Shaping a small helical binder against an acyl carrier protein

The site on this acyl carrier protein from Verrucomicrobiota poses two chemical problems at once. Its middle is a greasy patch of valine, leucine and methionine, while its rim is polar and rich in acidic side chains. A binder has to cover the patch closely without leaving those charges buried and unpaired. All structures and binding effects described here are computed predictions, and none has been measured.

The target sequence is: MPDSRLPRLQRIFRDVLDEPSLQLAEDFSTAAHPEWDSVVMVQIVLAVEQEFGCELEMAQVAEIKSVADILRCLP

The starting binder, 84 residues long, is: MSVEEFIEILKKHGLANNEFSEEKYSFVVSFFLDLAKKYGVAVKEGSPVRISEEDLKEVLERLKEDKPKLFERVLSFIVRAINQ

Folding the sequences together gives this model.
């Protein structure tokens, strides 16, 4: 079954990156996407916390390299 | 909160100088450097990274003027993170 959280993350990424046609996948990574810099990362994390009602620790955020990593931080 | 109040919090934790080496705080430093680059504030690239209090204030004031909602959220996030 596809992860139901992926469409919610896709909306967040589309908004933060201003790319309304972005197709998000779990392997979407900072290494392959230099537009996902530290400023974008903070915006994504803040939106994720609001969307999913959670608080991520800075140690968790420092280790995010891909969408799969974000999914592992979610409740 | 004001930019000056936030800078005082950073100074209490050593973030307004190069006393930090912990991995989690390197993310916060990277954030300020990327922000300085976006606003054309001159900072020395590379490691160890140093940003003067004056340059940090300029970067933060520009963020506050440019994107005030993001400014408030980011400062709150960073304060939370450094108090963890």
């Amino acid at each position: 079954m596809p992860d139901s959280r992926l469409p919610r993350l896709q909306r967040i990424f589309r908004d933060v990156l201003d790319e309304p046609s972005l197709q998000l996948a779990e392997d979407f990574s900072t290494a392959a996407h230099p537009e996902w810099d530290s400023v974008v990362m903070v915006q994504i994390v803040l939106a994720v916390e609001q969307e999913f009602g959670c608080e991520l620790e800075m140690a968790q955020v420092a280790e995010i390299k891909s969408v799969a990593d974000i999914l592992r931080c979610l409740p | 909160m004001s930019v000056e109040e936030f800078i005082e919090i950073l100074k209490k934790h050593g973030l307004a100088n190069n006393e930090f080496s912990e991995e989690k705080y390197s993310f916060v430093v990277s954030f300020f450097l990327d922000l300085a680059k976006k606003y054309g504030v001159a900072v020395k690239e590379g490691s160890p990274v140093r940003i003067s209090e004056e340059d940090l204030k300029e970067v933060l004031e520009r963020l506050k003027e440019d994107k005030p909602k993001l400014f408030e959220r980011v400062l709150s996030f960073i304060v939370r993170a450094i108090n963890q």

The binder meets the site with two helices. From helix 2, F27, V28, F31 and L35 lie against a surface formed by the target's V39, M41, V42, M58 and V61, while D34 and K38 reach the target's S38 and D37. From helix 4, F77 joins the nonpolar contact, and R73 and R80 engage the rim. Each variant is made from the best design so far and compared with it.

One variant combines L to F at position 70 with R to W at position 80, and the predicted verdict is strongly detrimental. In the starting binder, L70 rests on the target's Q43, while R80 forms salt bridges with the target's E49 and E55 and a hydrogen bond to its L56 backbone. The variant has no reliable modelled placement, so its contacts are unknown. Tryptophan cannot supply arginine's charge, which is a plausible cause, but the two changes are not separated here. Neither is kept.

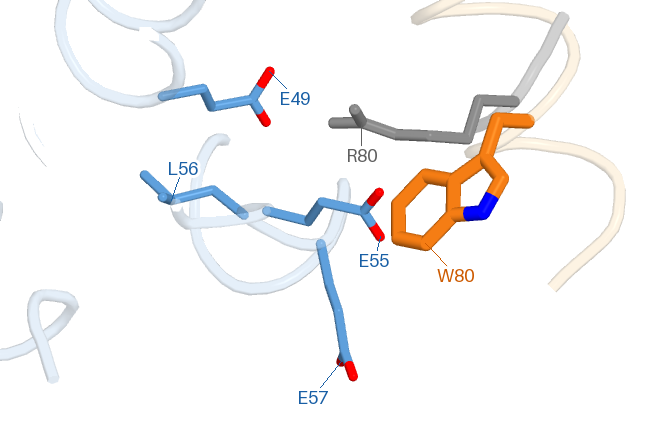
R to W at position 80 beside the target's E49, E55, L56 and E57, with the old side chain in gray, the new one in orange and target residues in blue. Throughout, dashed lines are the polar contacts of just the one model drawn; only those that persist from model to model count as bonds in the text.

Here is the call for S to T at position 30: predicted binding is flat. Serine at this spot on helix 2 only grazes the target's S38, and threonine does the same. The added methyl group appears to find nothing to cover, and serine stays.

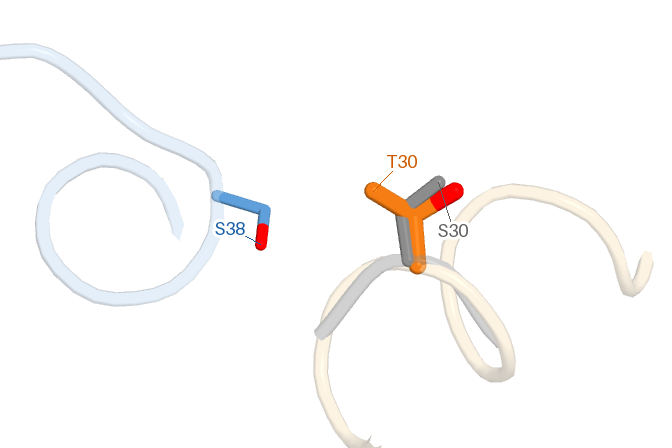
S to T at position 30, with the target's S38.

Consider D to E at position 34, which is expected to leave binding about where it is. The binder's D34 hydrogen-bonds to the side chain and backbone of the target's S38, but sits close to the like charge of the target's D37. The longer glutamate gives up those bonds and leans on the target's V39, still near D37. Small shifts in packing elsewhere may offset the loss. D34 is retained.

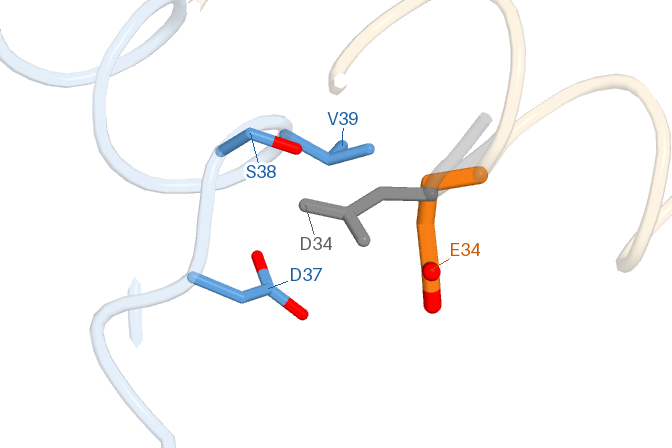
D to E at position 34, with the target's D37, S38 and V39.

Where F to W at position 77 is made, the binder's computed affinity is preserved. Phenylalanine on helix 4 covers the target's V45, L46 and M58. Tryptophan keeps these, reaches V61 and adds a hydrogen bond to E49. There is evidently room for a larger ring, but a longer list of contacts does not guarantee a better design, and F77 stays.

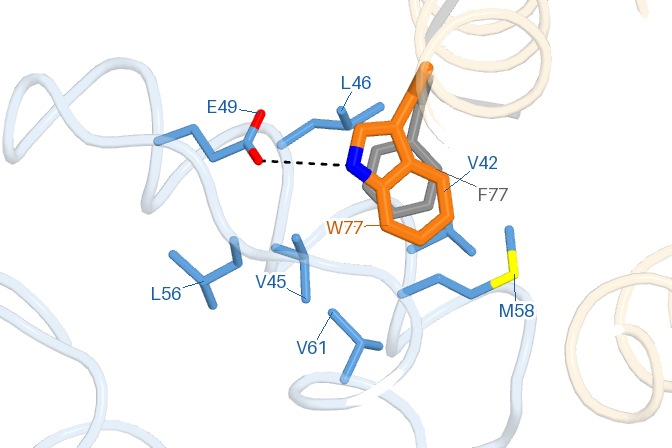
F to W at position 77, with the target's V42, V45, L46, E49, L56, M58 and V61.

For L to N at position 70, the predicted verdict is inconsequential. Leucine's contact with the target's Q43 disappears, and asparagine finds no lasting partner. Meanwhile the binder's F77 gains contact with the target's V42 and V61, and F27 loses it with S38 and M41. The leucine contact seems dispensable, though the change offers no advantage and is dropped.

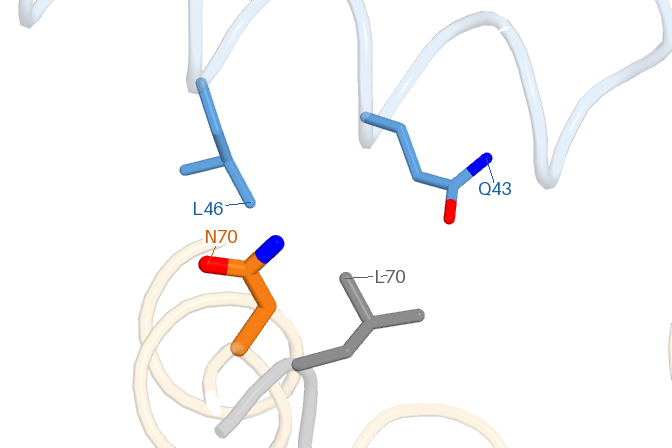
L to N at position 70, with the target's Q43 and L46.

The call for K to N at position 38 together with Q to K at position 84 is that modelled binding holds level. The binder's K38 forms a salt bridge with the target's D37 and lies against V39, whereas the shorter asparagine hardly reaches either. At the binder's tail, lysine keeps glutamine's contact with the target's E57 and adds a salt bridge to it. One ion pair may be making up for the other, or both may matter little. The pair is not adopted.

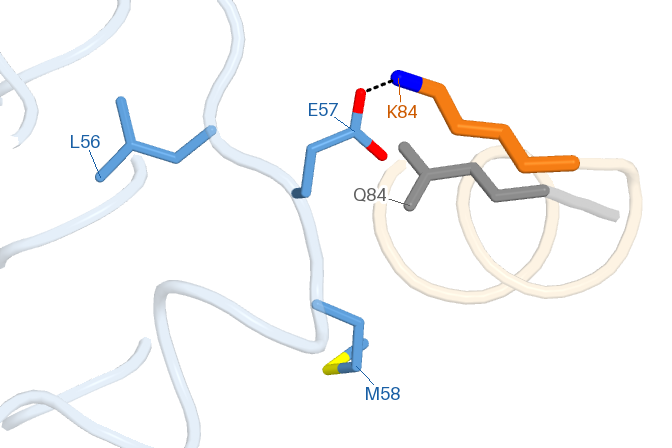
Q to K at position 84, with the target's L56, E57 and M58.

Take F to W at position 31 with R to V at position 80, a pairing predicted to worsen binding. Tryptophan touches the same target residues as phenylalanine, V39 and V42. Valine is short and uncharged, and it retains none of arginine's links to the target's E49, E55 and L56. The binder's D34 also loses its bond to the backbone of the target's S38. The lost salt bridges are a likely cost, although the bulkier ring could contribute too. Both changes are discarded.

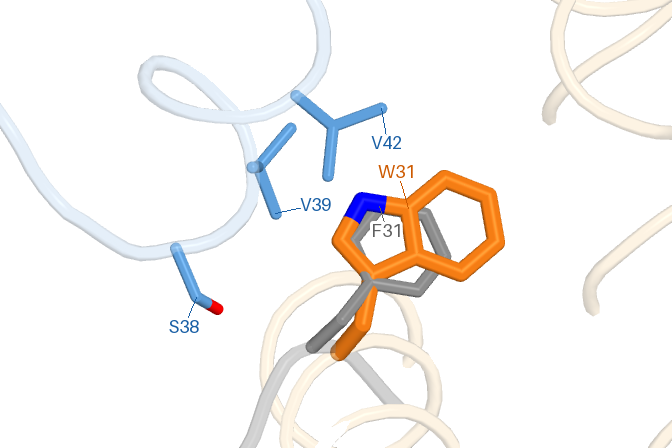
F to W at position 31, with the target's S38, V39 and V42.

With R to F at position 80 alone, predicted affinity slips. The ring settles against the target's E57 and M58, leaving the salt bridges and the backbone hydrogen bond behind. The binder's R73 pairs with the target's E49 instead, but surrenders its own hydrogen bonds to L46 and Q50. This single change suggests that nonpolar packing is a poor substitute for a positive charge in this acidic corner. R80 remains.

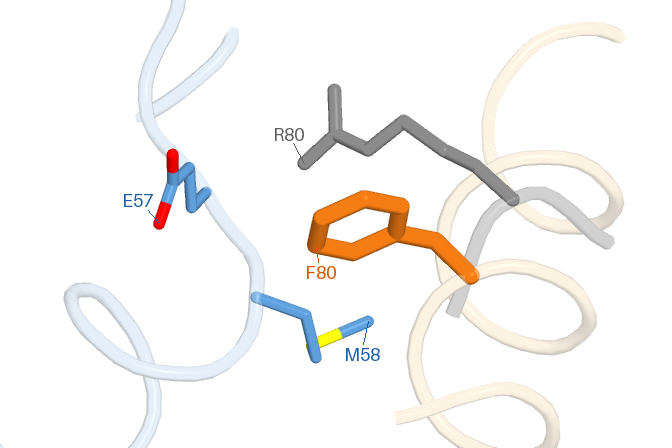
R to F at position 80, with the old binder laid onto the new pose and the target's E57 and M58 drawn.

The computed verdict on S to K at position 76 is neutral. Neither side chain makes lasting contact with the target from this spot on helix 4. Extra positive charge might seem attractive against an acidic protein, but here it appears to have no partner within reach. Serine is kept.

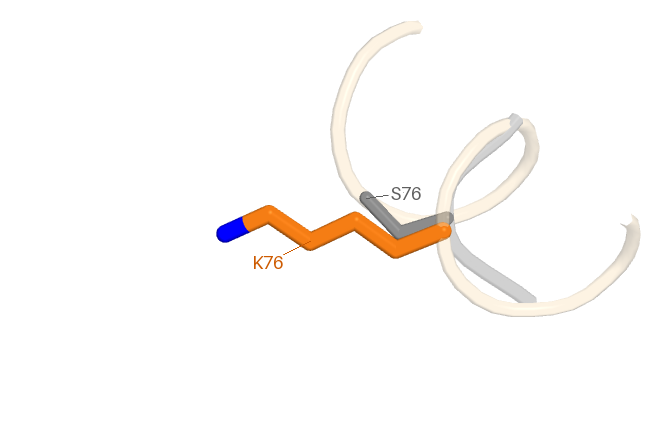
S to K at position 76, with no target residue close enough to draw.

Here is the prediction for R to P at position 80: binding is down. Proline makes no sustained contact with the target, so all of arginine's interactions are lost. Again the binder's R73 turns to the target's E49 at the expense of its hydrogen bonds, and F77 trades the target's L46 for V61. Proline can also distort a helix, but the missing charge is common to every replacement tried here and is the simpler explanation. The change is rejected.

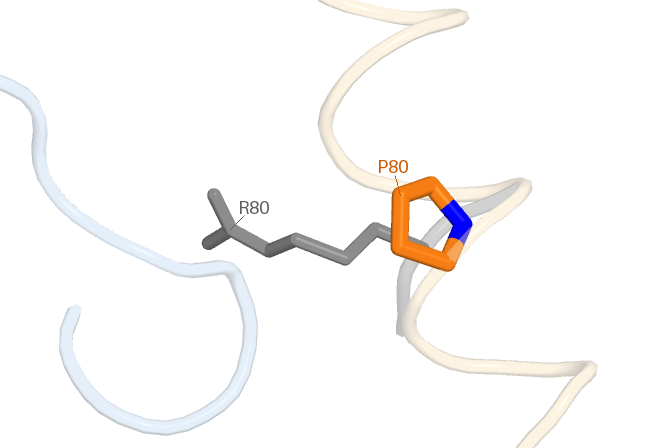
R to P at position 80, with the old binder laid onto the new pose and no target residue close enough to draw.

Consider L to Y at position 35 alongside R to M at position 73, which together are expected to weaken binding. Tyrosine lies on the target's V39 just as leucine does. Methionine preserves arginine's packing against the target's L46, but cannot donate its hydrogen bonds to the L46 backbone and Q50. Those bonds are the visible loss, yet a poor fit of tyrosine cannot be excluded. L35 and R73 both stay.

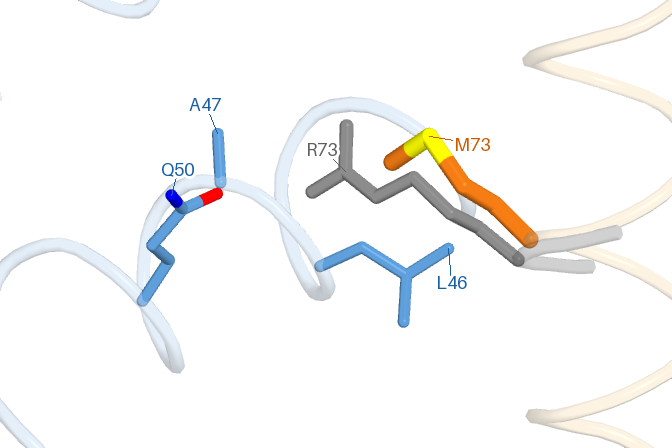
R to M at position 73, with the target's L46, A47 and Q50.

Where L to Q at position 70 is joined by F to P at position 77, modelled affinity falls. The binder can no longer be placed on the target with confidence, so there are no new contacts to read. Position 70 has already tolerated a polar amide, which points suspicion toward the proline. It removes the ring covering the target's V45, L46 and M58 and may kink helix 4, though it is not tested alone. Neither change goes forward.

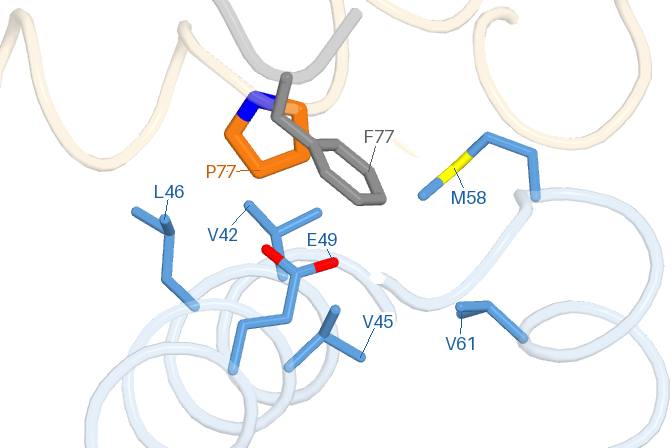
F to P at position 77, with the target's V42, V45, L46, E49, M58 and V61.

For Q to L at position 84, the predicted verdict is detrimental. Glutamine at the binder's tail lies against the target's E57, and leucine fails to hold that contact. Since lysine also maintains it, a long side chain with a polar tip probably suits this acidic edge better than a branched hydrocarbon. Q84 is retained.

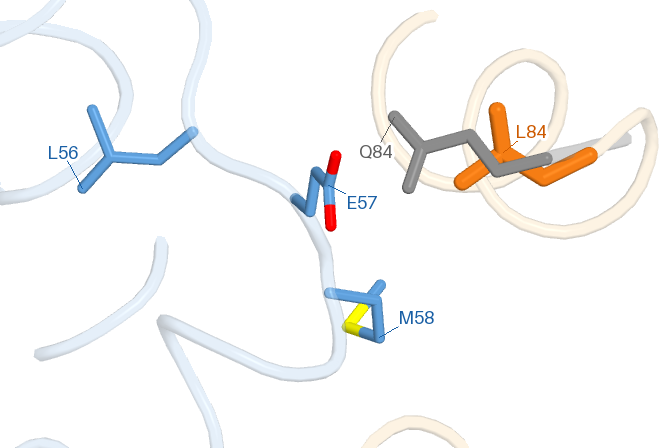
Q to L at position 84, with the target's L56, E57 and M58.

The call for K to R at position 38 with A to G at position 81 is that predicted binding is up. Arginine keeps lysine's salt bridge to the target's D37 and its packing on V39, and the binder's D34 now also rests against D37. Glycine lacks alanine's methyl group and only brushes the target's M58. Arginine may pair more favorably, or glycine may let helix 4 settle, but the contacts do not reveal which change is responsible. Both are carried forward in what becomes the best design so far.

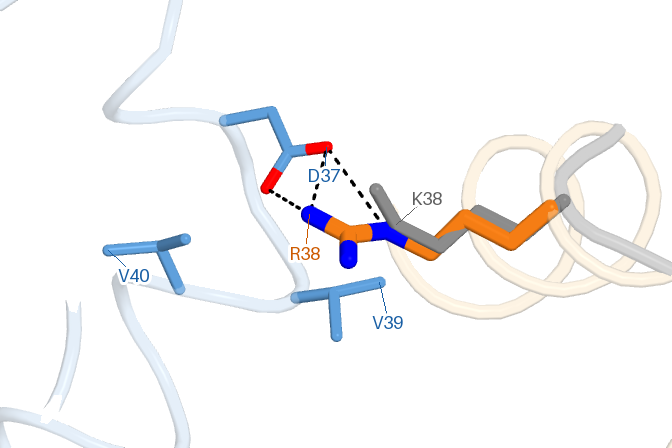
K to R at position 38, with the target's D37, V39 and V40.

Take F to Y at position 71, which is predicted to leave binding alone. Although this residue is on helix 4, neither ring stays in touch with the target. The added hydroxyl has no apparent partner across the interface, and phenylalanine remains.

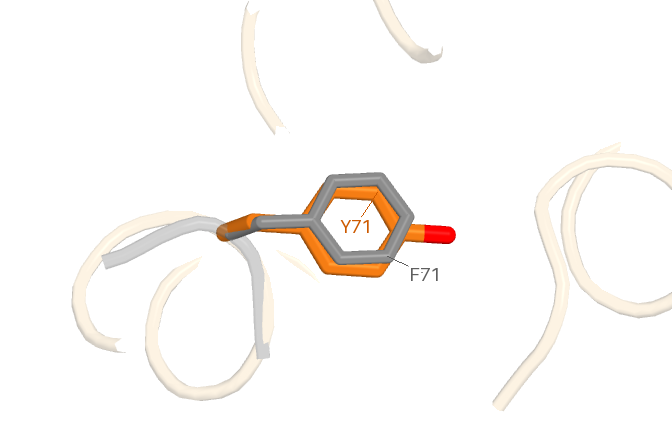
F to Y at position 71, with no target residue close enough to draw.

When V to I at position 28 is made, the binder's computed affinity climbs. Both side chains pack from helix 2 against the target's M58, so no new partner appears. Isoleucine keeps valine's branched shape and adds one carbon, which plausibly makes a snugger fit against the flexible methionine. I28 joins R38 and G81 in the best design so far.

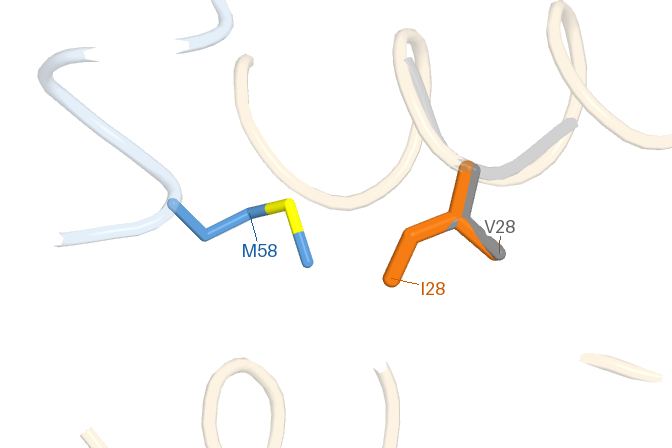
V to I at position 28, with the target's M58.

The predicted verdict on F to D at position 31 is severely detrimental. In the best design so far, F31 lies against the target's S38, V39 and V42, and its backbone hydrogen-bonds to S38. With aspartate, no dependable binding arrangement emerges. A carboxylate is costly to strip of water, and putting one against valines on an already acidic target is the likely problem. The change is discarded.

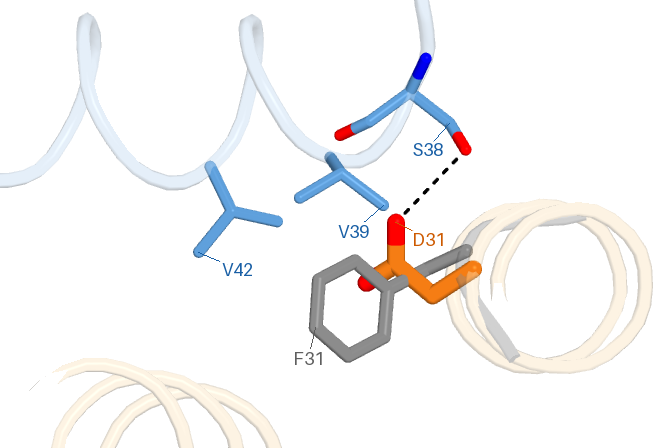
F to D at position 31, with the target's S38, V39 and V42.

Here is the call for F to V at position 31: predicted binding is up by a wide margin. Valine keeps the backbone hydrogen bond and the packing with the target's S38, while giving up the ring's contacts with V39 and V42. Those contacts alone do not explain the gain. One reading is that a compact nonpolar residue lets helix 2 seat more comfortably, which would also fit the poor showing of charged aspartate and of the variant containing bulky tryptophan. V31 is carried into the best design so far.

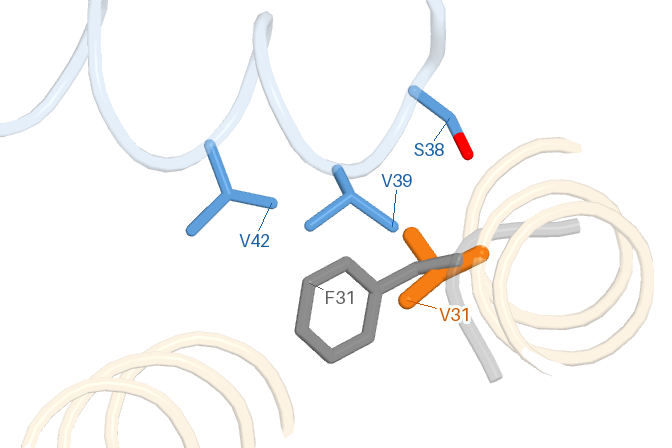
F to V at position 31, with the target's S38, V39 and V42.

Consider R to L at position 38, which is expected to make little difference to binding. Leucine loses both the salt bridge with the target's D37 and the packing on V39. Together with the earlier asparagine variant, this suggests that the ion pair is not essential, perhaps because water competes for it at the rim. It also cautions against crediting arginine alone for the gain that came with G81. R38 stays.

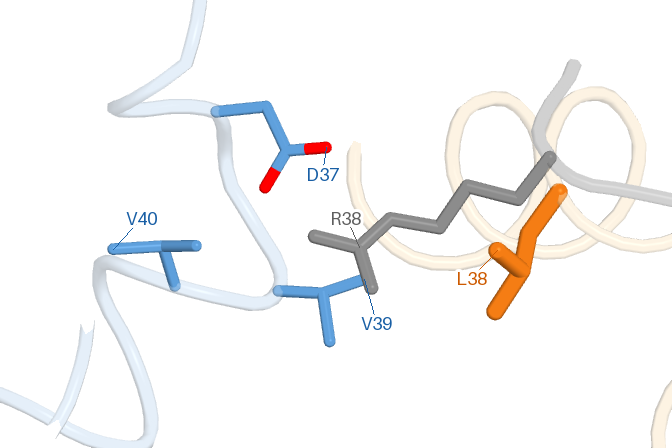
R to L at position 38, with the target's D37, V39 and V40.

The best design overall carries V to I at position 28, F to V at position 31, K to R at position 38 and A to G at position 81. It is predicted to bind far better than the starting design, and its interface is modelled with confidence.

Its sequence is: MSVEEFIEILKKHGLANNEFSEEKYSFIVSVFLDLAKRYGVAVKEGSPVRISEEDLKEVLERLKEDKPKLFERVLSFIVRGINQ

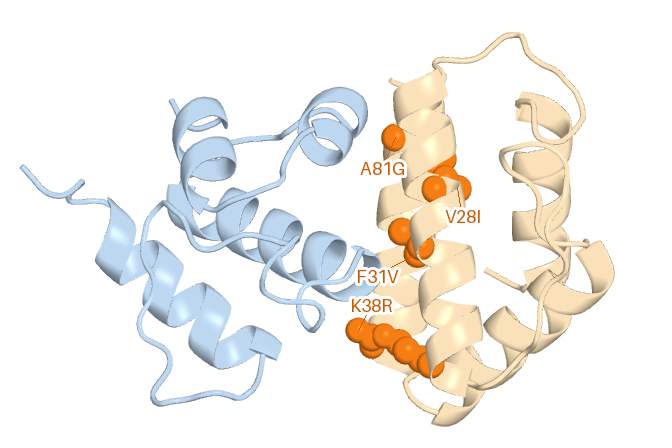
The whole final complex, with the target in pale blue, the binder in pale orange and the side chains that differ from the start as orange spheres.

The predictions favor a binder that covers this target's greasy patch with well-sized nonpolar side chains. The binder's F27 and F77 span the middle, both touching the target's V42, M58 and V61. F27 is never varied, so its importance is inferred from its contacts, while position 77 also accepts tryptophan. Position 28 prefers isoleucine to valine against the target's M58, and position 31 does best with a small nonpolar residue beside the target's S38.

At the rim, the predictions favor arginine at binder position 80, where it can pair with the target's E49 and E55 and bond to the L56 backbone, and a long polar residue at position 84 beside the target's E57. R38 and G81 are supported only as a pair, and the charge at position 38 appears optional. The substitutions tried singly at positions 30, 34, 70, 71 and 76 make little predicted difference. The things to avoid are an acid at position 31, an uncharged residue at position 80, leucine at position 84 and, probably, proline within the binding face of helix 4.